Side-chain requirements of a nanobody interface with thioredoxin

A binder at this site on an actinomycete thioredoxin faces a chemically mixed surface. Acidic side chains and exposed backbone lie beside tryptophan, proline and aliphatic residues, so covering the nonpolar parts risks burying polar groups without a partner. The structures discussed here were predictions, and every effect on binding was inferred from how their interfaces scored, not measured.

Target sequence: MSNARDVTAETFDTEVLQSSKPVVVDFWADWCRPCLAFAPILDQLASDHSDKINLVKVDTEAEPQLAAKYGIMALPTLKVFVNGEVVNSLSGLRSKAALETELAGILS

Starting nanobody: EVQLVESGGGQVETGGSLRLSCQASGSTYGIGAAAWFRQRPGKEREFVATISRSGDSTTYGSSVKGRFTISRDNAKSTVYLQMNSLKPEDTAVYYCYALLGYRLSWGQGTQVTVSS

Computed backbone of the complex, before any changes:
Amino acid sequence: MSNARDVTAETFDTEVLQSSKPVVVDFWADWCRPCLAFAPILDQLASDHSDKINLVKVDTEAEPQLAAKYGIMALPTLKVFVNGEVVNSLSGLRSKAALETELAGILS
Amino acid sequence: EVQLVESGGGQVETGGSLRLSCQASGSTYGIGAAAWFRQRPGKEREFVATISRSGDSTTYGSSVKGRFTISRDNAKSTVYLQMNSLKPEDTAVYYCYALLGYRLSWGQGTQVTVSS
């Protein structure tokens, strides 16, 4: 289970696009085993870097229109937003250490 | 390889109806949540409708609500868009987008042309 806030098409603008902090958006589904394995990794990342990033999640079964808008082609996928623009896109399960390397530009 | 294939497009007069189909071929997973989008001439793709995997939950874009109905037949791995009371403004290429296993895929599109 993830502690990340659920966002929908109706809340995405406020929670992601208008955020003053970088936002890591986890596109996932509850039947997606790699997505479920990724959730605790993402929770720990967000906890360890809470002064630098926000973590939210989008359920692609509930919000396929958001997945389409941001070109999601596989689950899980992270989209990283800074000042309302996508600055990184990461597909697939990976370790916290790998994420910290890949996102160093927003975590340092 | 699994593909989504749209069909059912064509030309129709204002006020007419068309039914589009989006069928997954070769899929062992069936179609998950799905959506229809359309691209009007000179415009970006825009949202038309969504349907949940079970079919119990649907949403619609404001310009089509009340006229279009999204539905599905999971035994046939097919999602449908019933388009009624068509207007010239509905002229577009219509695309389906859907979950197939852990992947999300677009179909190739089907042209709908609504004449005055």
């Amino acid at each position: 289970m993830s502690n990340a806030r659920d966002v929908t098409a109706e809340t995405f603008d406020t929670e992601v696009l208008q955020s003053s902090k970088p936002v890591v958006v986890d596109f996932w589904a509850d039947w997606c085993r790699p997505c479920l394995a990724f959730a605790p990794i993402l929770d720990q990342l967000a906890s360890d870097h809470s002064d630098k990033i926000n973590l939210v999640k989008v359920d692609t079964e509930a919000e396929p229109q958001l997945a389409a808008k941001y070109g999601i082609m596989a689950l899980p996928t992270l989209k990283v937003f800074v000042n309302g623009e996508v600055v990184n896109s990461l597909s697939g399960l990976r370790s916290k250490a790998a994420l910290e390397t890949e996102l160093a530009g927003i975590l340092s | 390889e699994v593909q989504l294939v749209e069909s059912g497009g064509g030309q129709v007069e204002t006020g007419g109806s068309l039914r589009l189909s989006c069928q997954a071929s070769g899929s062992t997973y069936g179609i998950g949540a799905a959506a229809w989008f359309r691209q009007r001439p000179g415009k970006e793709r825009e949202f038309v409708a969504t349907i949940s995997r079970s079919g119990d939950s649907t949403t619609y874009g404001s310009s089509v609500k009340g006229r279009f109905t999204i539905s599905r037949d999971n035994a046939k791995s097919t999602v449908y868009l019933q388009m009624n009371s068509l207007k010239p403004e509905d002229t577009a290429v219509y695309y389906c987008y859907a979950l197939l296993g852990y992947r999300l895929s677009w179909g190739q599109g089907t042209q709908v042309t609504v004449s005055s």

Numbering runs sequentially along each chain rather than following an antibody scheme. In the starting model, the nanobody's CDR1 and CDR2 met target Glu61, while its framework lay against the helical residues Gln65 and Ala68. CDR3 reached from target Trp31 to the loop spanning Ile72 to Leu75. Each variant was made from, and compared with, the best design so far, called the parent. All edits were in the nanobody.

1. Leu104 to Phe, in CDR3, scored above the starting design and became the parent. Both residues touched target Ile72 and hydrogen-bonded, backbone to backbone, with Met73. The ring traded packing on Met73 and Leu75 for Thr60 and Ala67, suggesting that it filled this largely nonpolar space better. Nanobody Arg103 also came to rest on target Ala74.

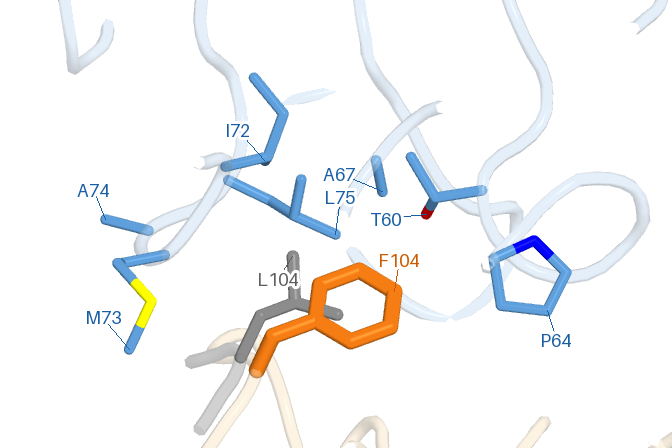
Leu104 to Phe near target Thr60, Ala67 and Ile72, with the old side chain gray, the new one orange and target residues blue. In every panel, a dashed line is a polar contact in that particular model; the text follows the consensus of the predictions, so the two can differ.

2. Ala33 to Arg, Ser57 to Arg and Tyr102 to Arg together scored far below the parent, with no reliable docking. Ala33 in CDR1 had sat against target Glu61 and Pro64, and Tyr102 in CDR3 had covered Trp31, Cys32 and Pro34. Ser57 in CDR2 had no steady partner. Crowding or lost aromatic packing could have been responsible.

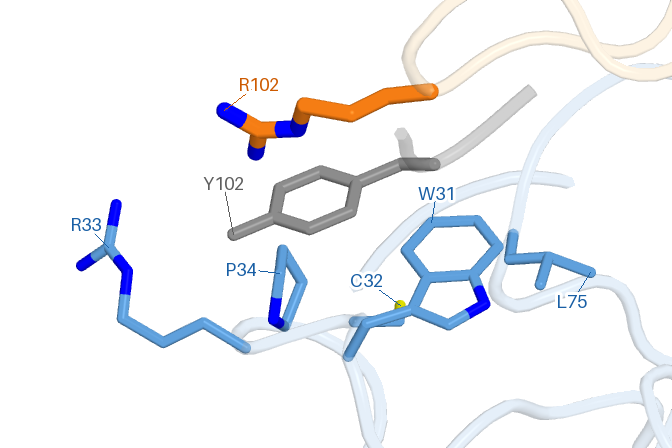
Tyr102 to Arg beside target Trp31, Cys32 and Pro34.

3. With Tyr97 to Ile, the design scored far below the parent and lacked a dependable binding mode. This CDR3 tyrosine had packed on target Ala67 and Ala68 and hydrogen-bonded to their backbone and that of Ile72. Isoleucine lacks the hydroxyl, and its branched shape may also have fitted poorly.

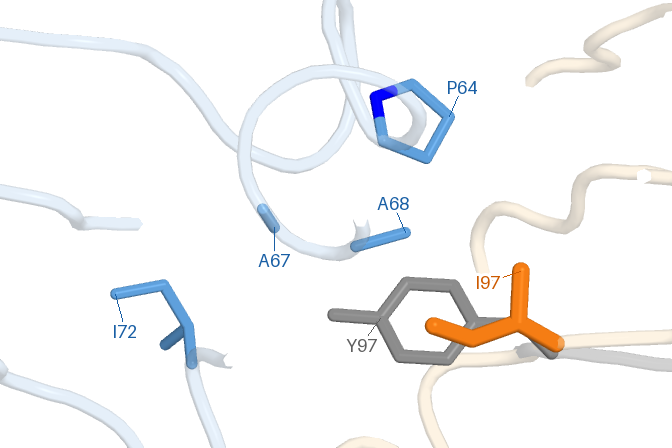
Tyr97 to Ile near target Ala67, Ala68 and Ile72.

4. Combining Tyr29 to Phe, Ala33 to Gly and Tyr102 to Arg gave a variant scoring far below the parent. Position 29 in CDR1 stayed off the interface, while Gly33 kept the backbone hydrogen bond to target Glu61 but lost alanine's packing. Arg102 still bonded to the backbone of target Leu75 but left Trp31, a plausible part of the cost.

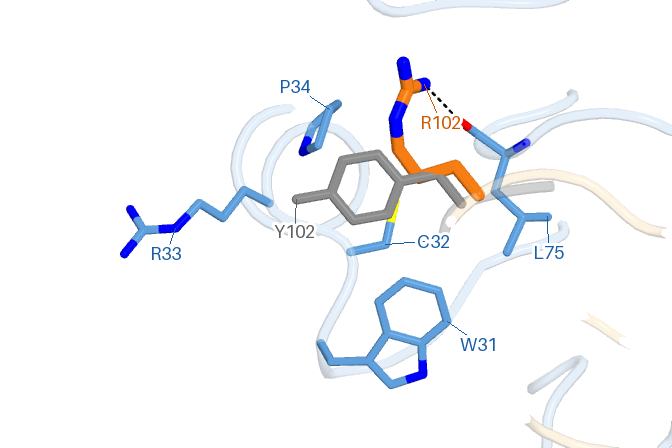
Tyr102 to Arg among target Trp31, Cys32, Pro34 and Leu75.

5. Ala33 to Gly with Tyr102 to Leu scored below the parent. Leucine retained target Cys32, Pro34 and the Leu75 backbone bond, but it too missed Trp31, so hydrophobicity alone seemed not to replace the ring. Gly33 again gave up its packing, and framework Trp106 lost target Met73, although nanobody Ala35 and Tyr97 gained Pro64.

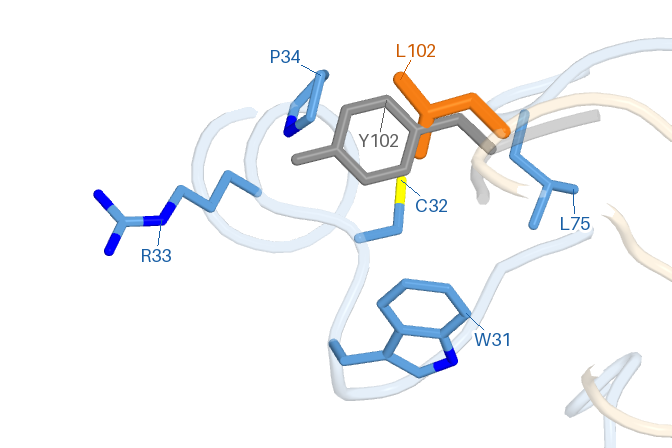
Tyr102 to Leu beside target Trp31, Cys32 and Pro34.

6. A variant carrying Thr50 to Tyr, Tyr97 to Leu and Tyr102 to Ser scored far below the parent and could not be placed confidently. Thr50 in CDR2 had packed on target Pro64 and Gln65. Enlarging it while removing both CDR3 tyrosines disturbed much of the interface at once, leaving the cause unresolved.

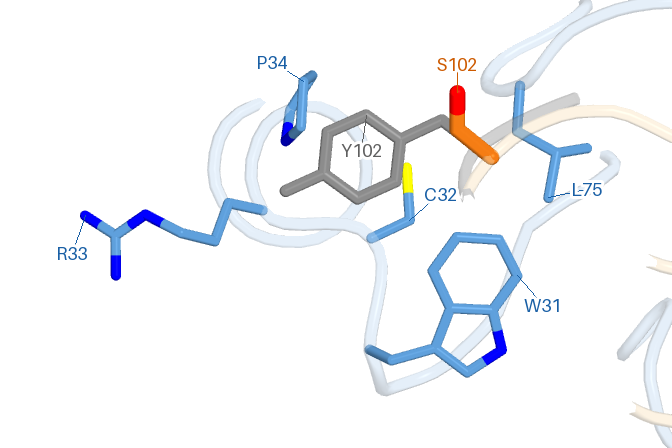
Tyr102 to Ser near target Trp31, Pro34 and Leu75.

7. Gly32 to Ala, Ala33 to Arg and Tyr102 to Arg scored far below the parent, again without a settled complex. Gly32 in CDR1 had only grazed target Glu61. The two arginines, shared with variant 2, were the likelier cause.

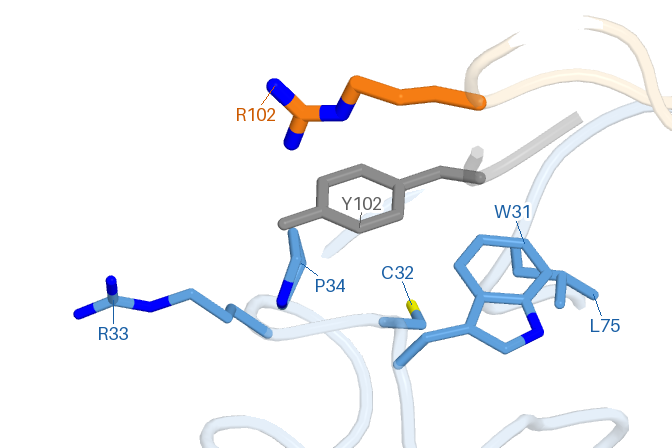
Tyr102 to Arg next to target Trp31, Cys32 and Pro34.

8. On its own, Ala33 to Met scored below the parent. Methionine still packed on target Glu61 and Pro64, but the backbone hydrogen bond to Glu61 disappeared, as did nanobody Arg53's salt bridge to it. The longer side chain probably held these loops away from the glutamate.

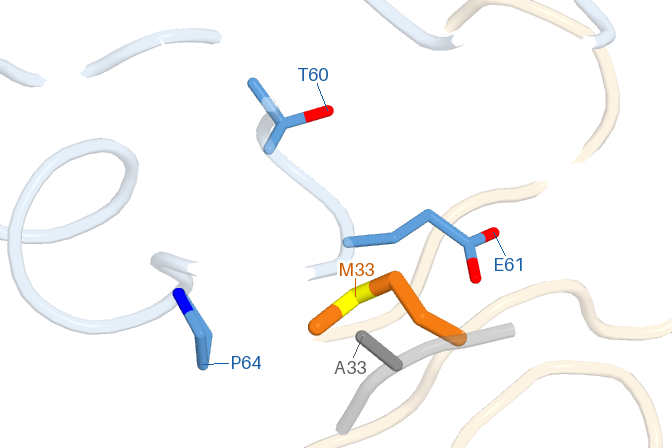
Ala33 to Met near target Thr60, Glu61 and Pro64.

9. Arg103 to Tyr scored level with the parent and was not kept. Either side chain at this CDR3 position packed on target Ala74, implying that the positive charge mattered little.

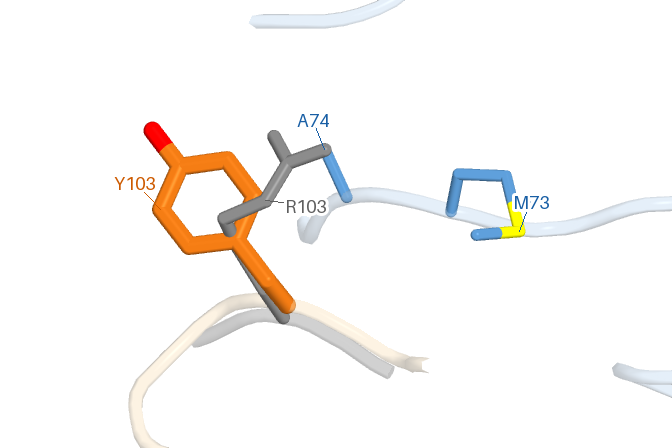
Arg103 to Tyr beside target Met73 and Ala74.

10. Paired, Arg53 to Lys and Arg103 to Gly scored below the parent. Arg53 in CDR2 had packed on target Trp31 and formed a salt bridge with Glu61, whereas lysine only brushed them. Glycine gave up the packing on target Ala74, and nanobody Tyr102 slipped off Trp31. Lost side-chain contact or a more flexible CDR3 may have contributed.

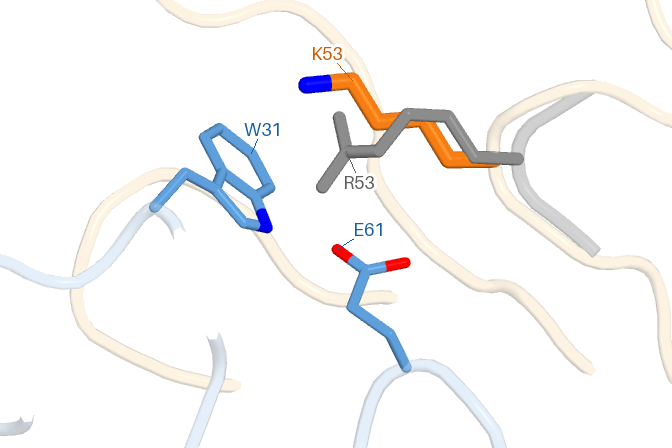
Arg53 to Lys near target Trp31 and Glu61.

11. Ala33 to Tyr together with Tyr102 to Ile scored far below the parent and yielded no credible pose. The pair put bulk where alanine had fitted against target Glu61 and removed the ring lying on Trp31. Either could have upset docking.

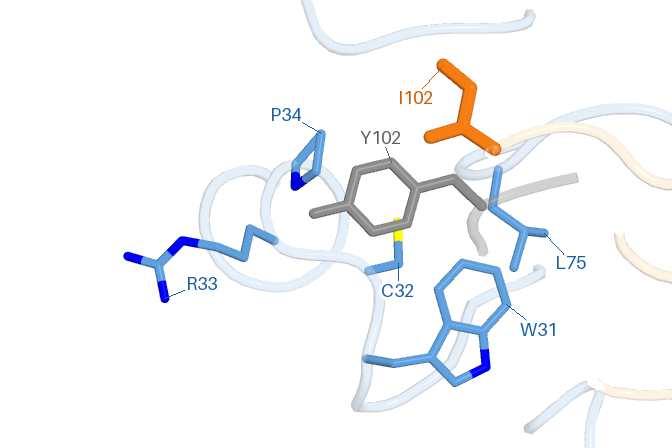
Tyr102 to Ile beside target Trp31, Cys32 and Pro34.

12. Ala33 to Gly with Ser52 to Arg scored far above the parent and replaced it. Ser52 in CDR2 had no steady contact, but arginine formed salt bridges with target Asp59 and Glu61, while nanobody Arg53 lost its own. Gly33 kept its backbone bond, Thr50 gained a hydrogen bond to the Glu61 backbone, and nanobody Ala35 and Phe47 packed on Pro64. The cation plausibly suited the acidic pair, with glycine perhaps allowing a closer approach.

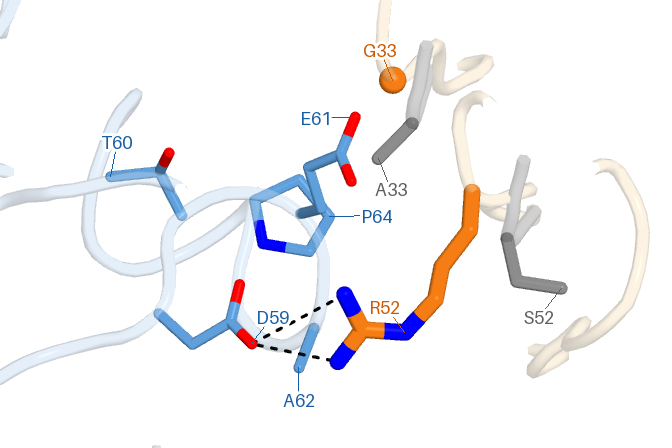
Ala33 to Gly and Ser52 to Arg near target Asp59, Glu61 and Pro64.

13. Tyr97 to Glu scored about the same as the new parent and was set aside. Glutamate made no steady contact, abandoning tyrosine's packing on target Pro64, Ala67 and Ala68 and its bonds to the target backbone. The contacts did not explain this tolerance. Given variant 3, the strengthened hold on the acidic pair may have made position 97 less critical.

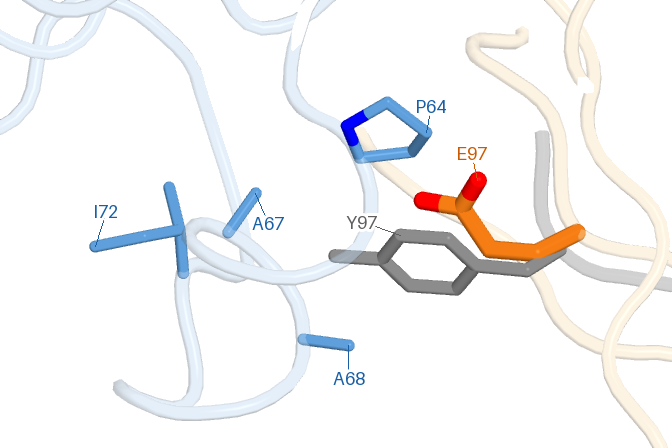
Tyr97 to Glu near target Pro64, Ala67, Ala68 and Ile72.

14. Arg52 to Ser combined with Tyr102 to Arg scored far below the parent. Serine forfeited the salt bridges to target Asp59 and Glu61, and Arg102 lost both Trp31 and a hydrogen bond to the backbone of target Arg33. Nanobody Arg53 recovered its bridge to Glu61, apparently without compensating.

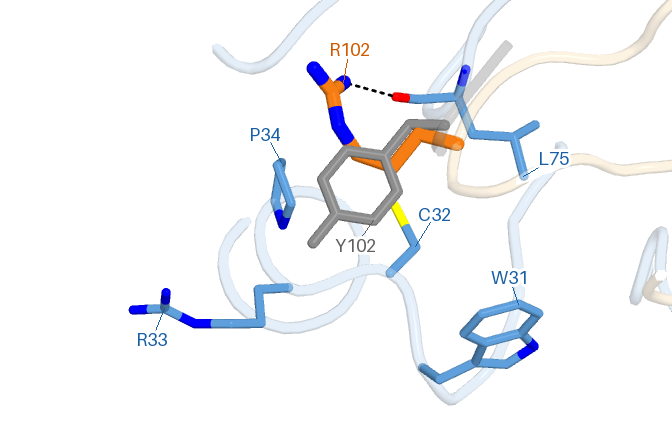
Tyr102 to Arg beside target Trp31, Arg33 and Pro34.

15. The single edit Arg52 to Gln scored below the parent. Neutral glutamine packed on target Ala62 instead of pairing with Asp59 and Glu61. Nanobody Thr50 also lost its bond to Glu61, and Phe47 left Pro64. This isolated a contribution from arginine, probably through its charge and reach.

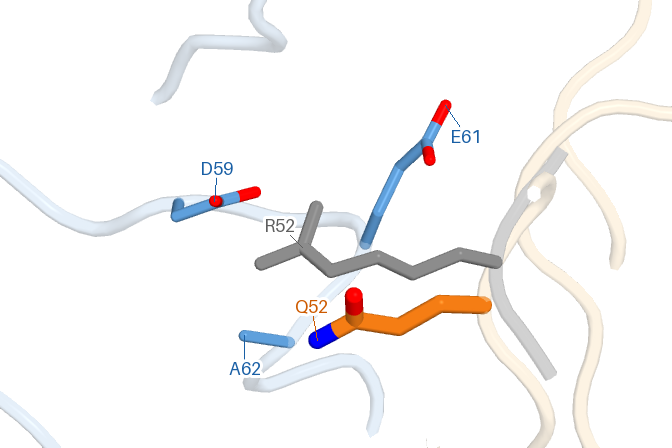
Arg52 to Gln near target Asp59, Glu61 and Ala62.

16. Gly30 to Ser, Gly33 to Tyr and Arg52 to Ser scored far below the parent, and the docking became uncertain. Gly30 in CDR1 had no steady target partner. The other edits removed the salt bridges and placed a large ring beside target Glu61, the more probable causes.

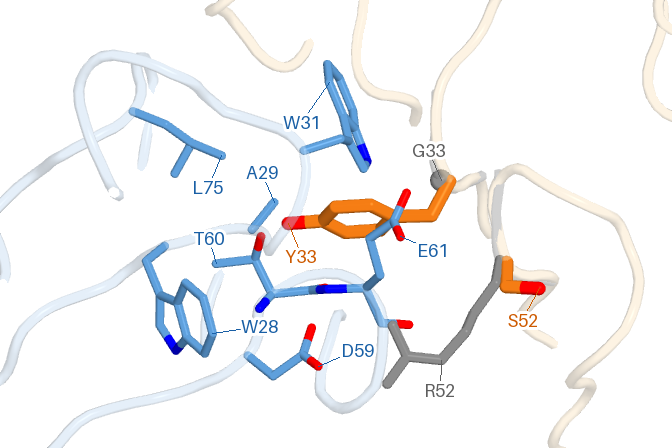
Gly33 to Tyr and Arg52 to Ser near target Asp59, Thr60 and Glu61, with the variant laid onto the parent's pose.

17. Together, Gly33 to Tyr, Thr50 to Trp and Arg52 to Lys scored far below the parent. Tyr33 contacted target Thr60 and Glu61, and Trp50 packed on Glu61 and Pro64. However, the backbone bonds from nanobody positions 33 and 53 to Glu61 were lost, and Lys52 scarcely reached it. The added bulk may have displaced these polar interactions.

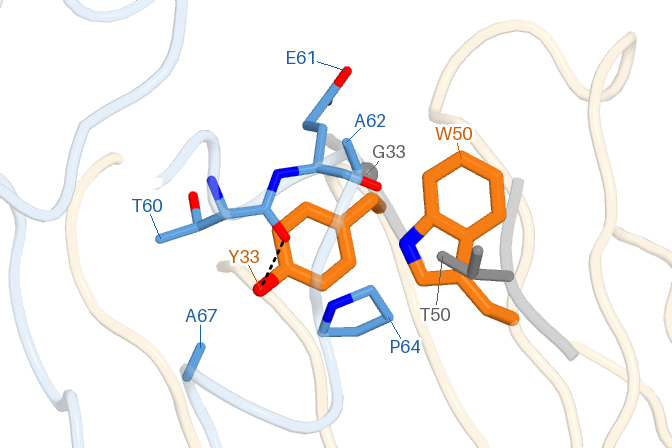
Gly33 to Tyr and Thr50 to Trp near target Thr60, Glu61 and Pro64.

18. Arg53 to Lys, Tyr97 to Phe and Phe104 to Tyr scored above the parent and were retained. Lys53 preserved the packing on target Trp31 and the backbone bond to Glu61. Phe97 still covered Ala67 and Ala68, though without tyrosine's hydrogen bonds. Tyr104 kept its bond to Met73 and added hydrogen bonds to the side chain and backbone of Thr60. These offered a plausible explanation, but no edit was isolated.

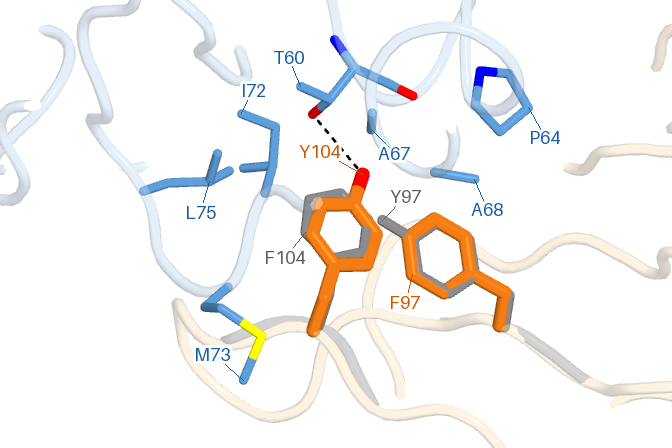
Phe104 to Tyr and Tyr97 to Phe near target Thr60, Ala67, Ala68 and Ile72.

Variant 18 was the best design overall, scoring far above the start with a confidently predicted interface. It carried Ala33 to Gly, Ser52 to Arg, Arg53 to Lys, Tyr97 to Phe and Leu104 to Tyr.

Final nanobody: EVQLVESGGGQVETGGSLRLSCQASGSTYGIGGAAWFRQRPGKEREFVATIRKSGDSTTYGSSVKGRFTISRDNAKSTVYLQMNSLKPEDTAVYYCFALLGYRYSWGQGTQVTVSS

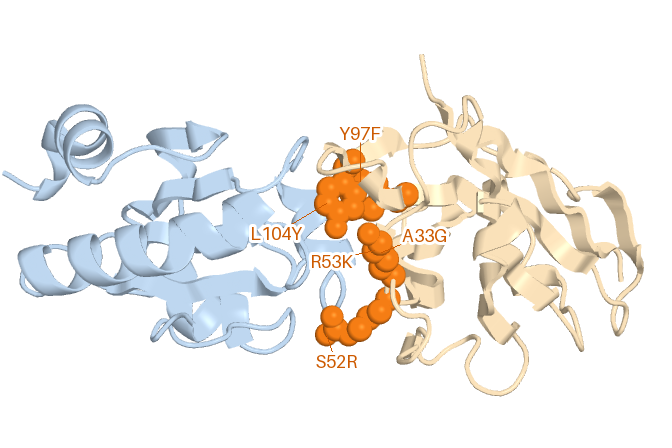
The final complex, with the target pale blue, the nanobody pale orange and side chains that differ from the start as orange spheres.

The predictions favored arginine at nanobody position 52, paired with target Asp59 and Glu61, and a very small residue at position 33, whose backbone also bonded to Glu61. They favored an aromatic ring at 104, perhaps with a hydroxyl for target Thr60, and tyrosine at 102 over Trp31, Cys32 and Pro34, although 102 was never edited alone. Both CDR3 residues paired with the target backbone, at Met73 and Leu75 respectively, while framework Phe37 and Phe47 covered Pro64 and Gln65. Position 103 accepted arginine or tyrosine, and 53 and 97 appeared tolerant once Gly33 and Arg52 were present. The models argued against bulk at 33, loss of Arg52 or the ring at 102, and, less certainly, large aromatics at 50 or branched aliphatic residues at 97.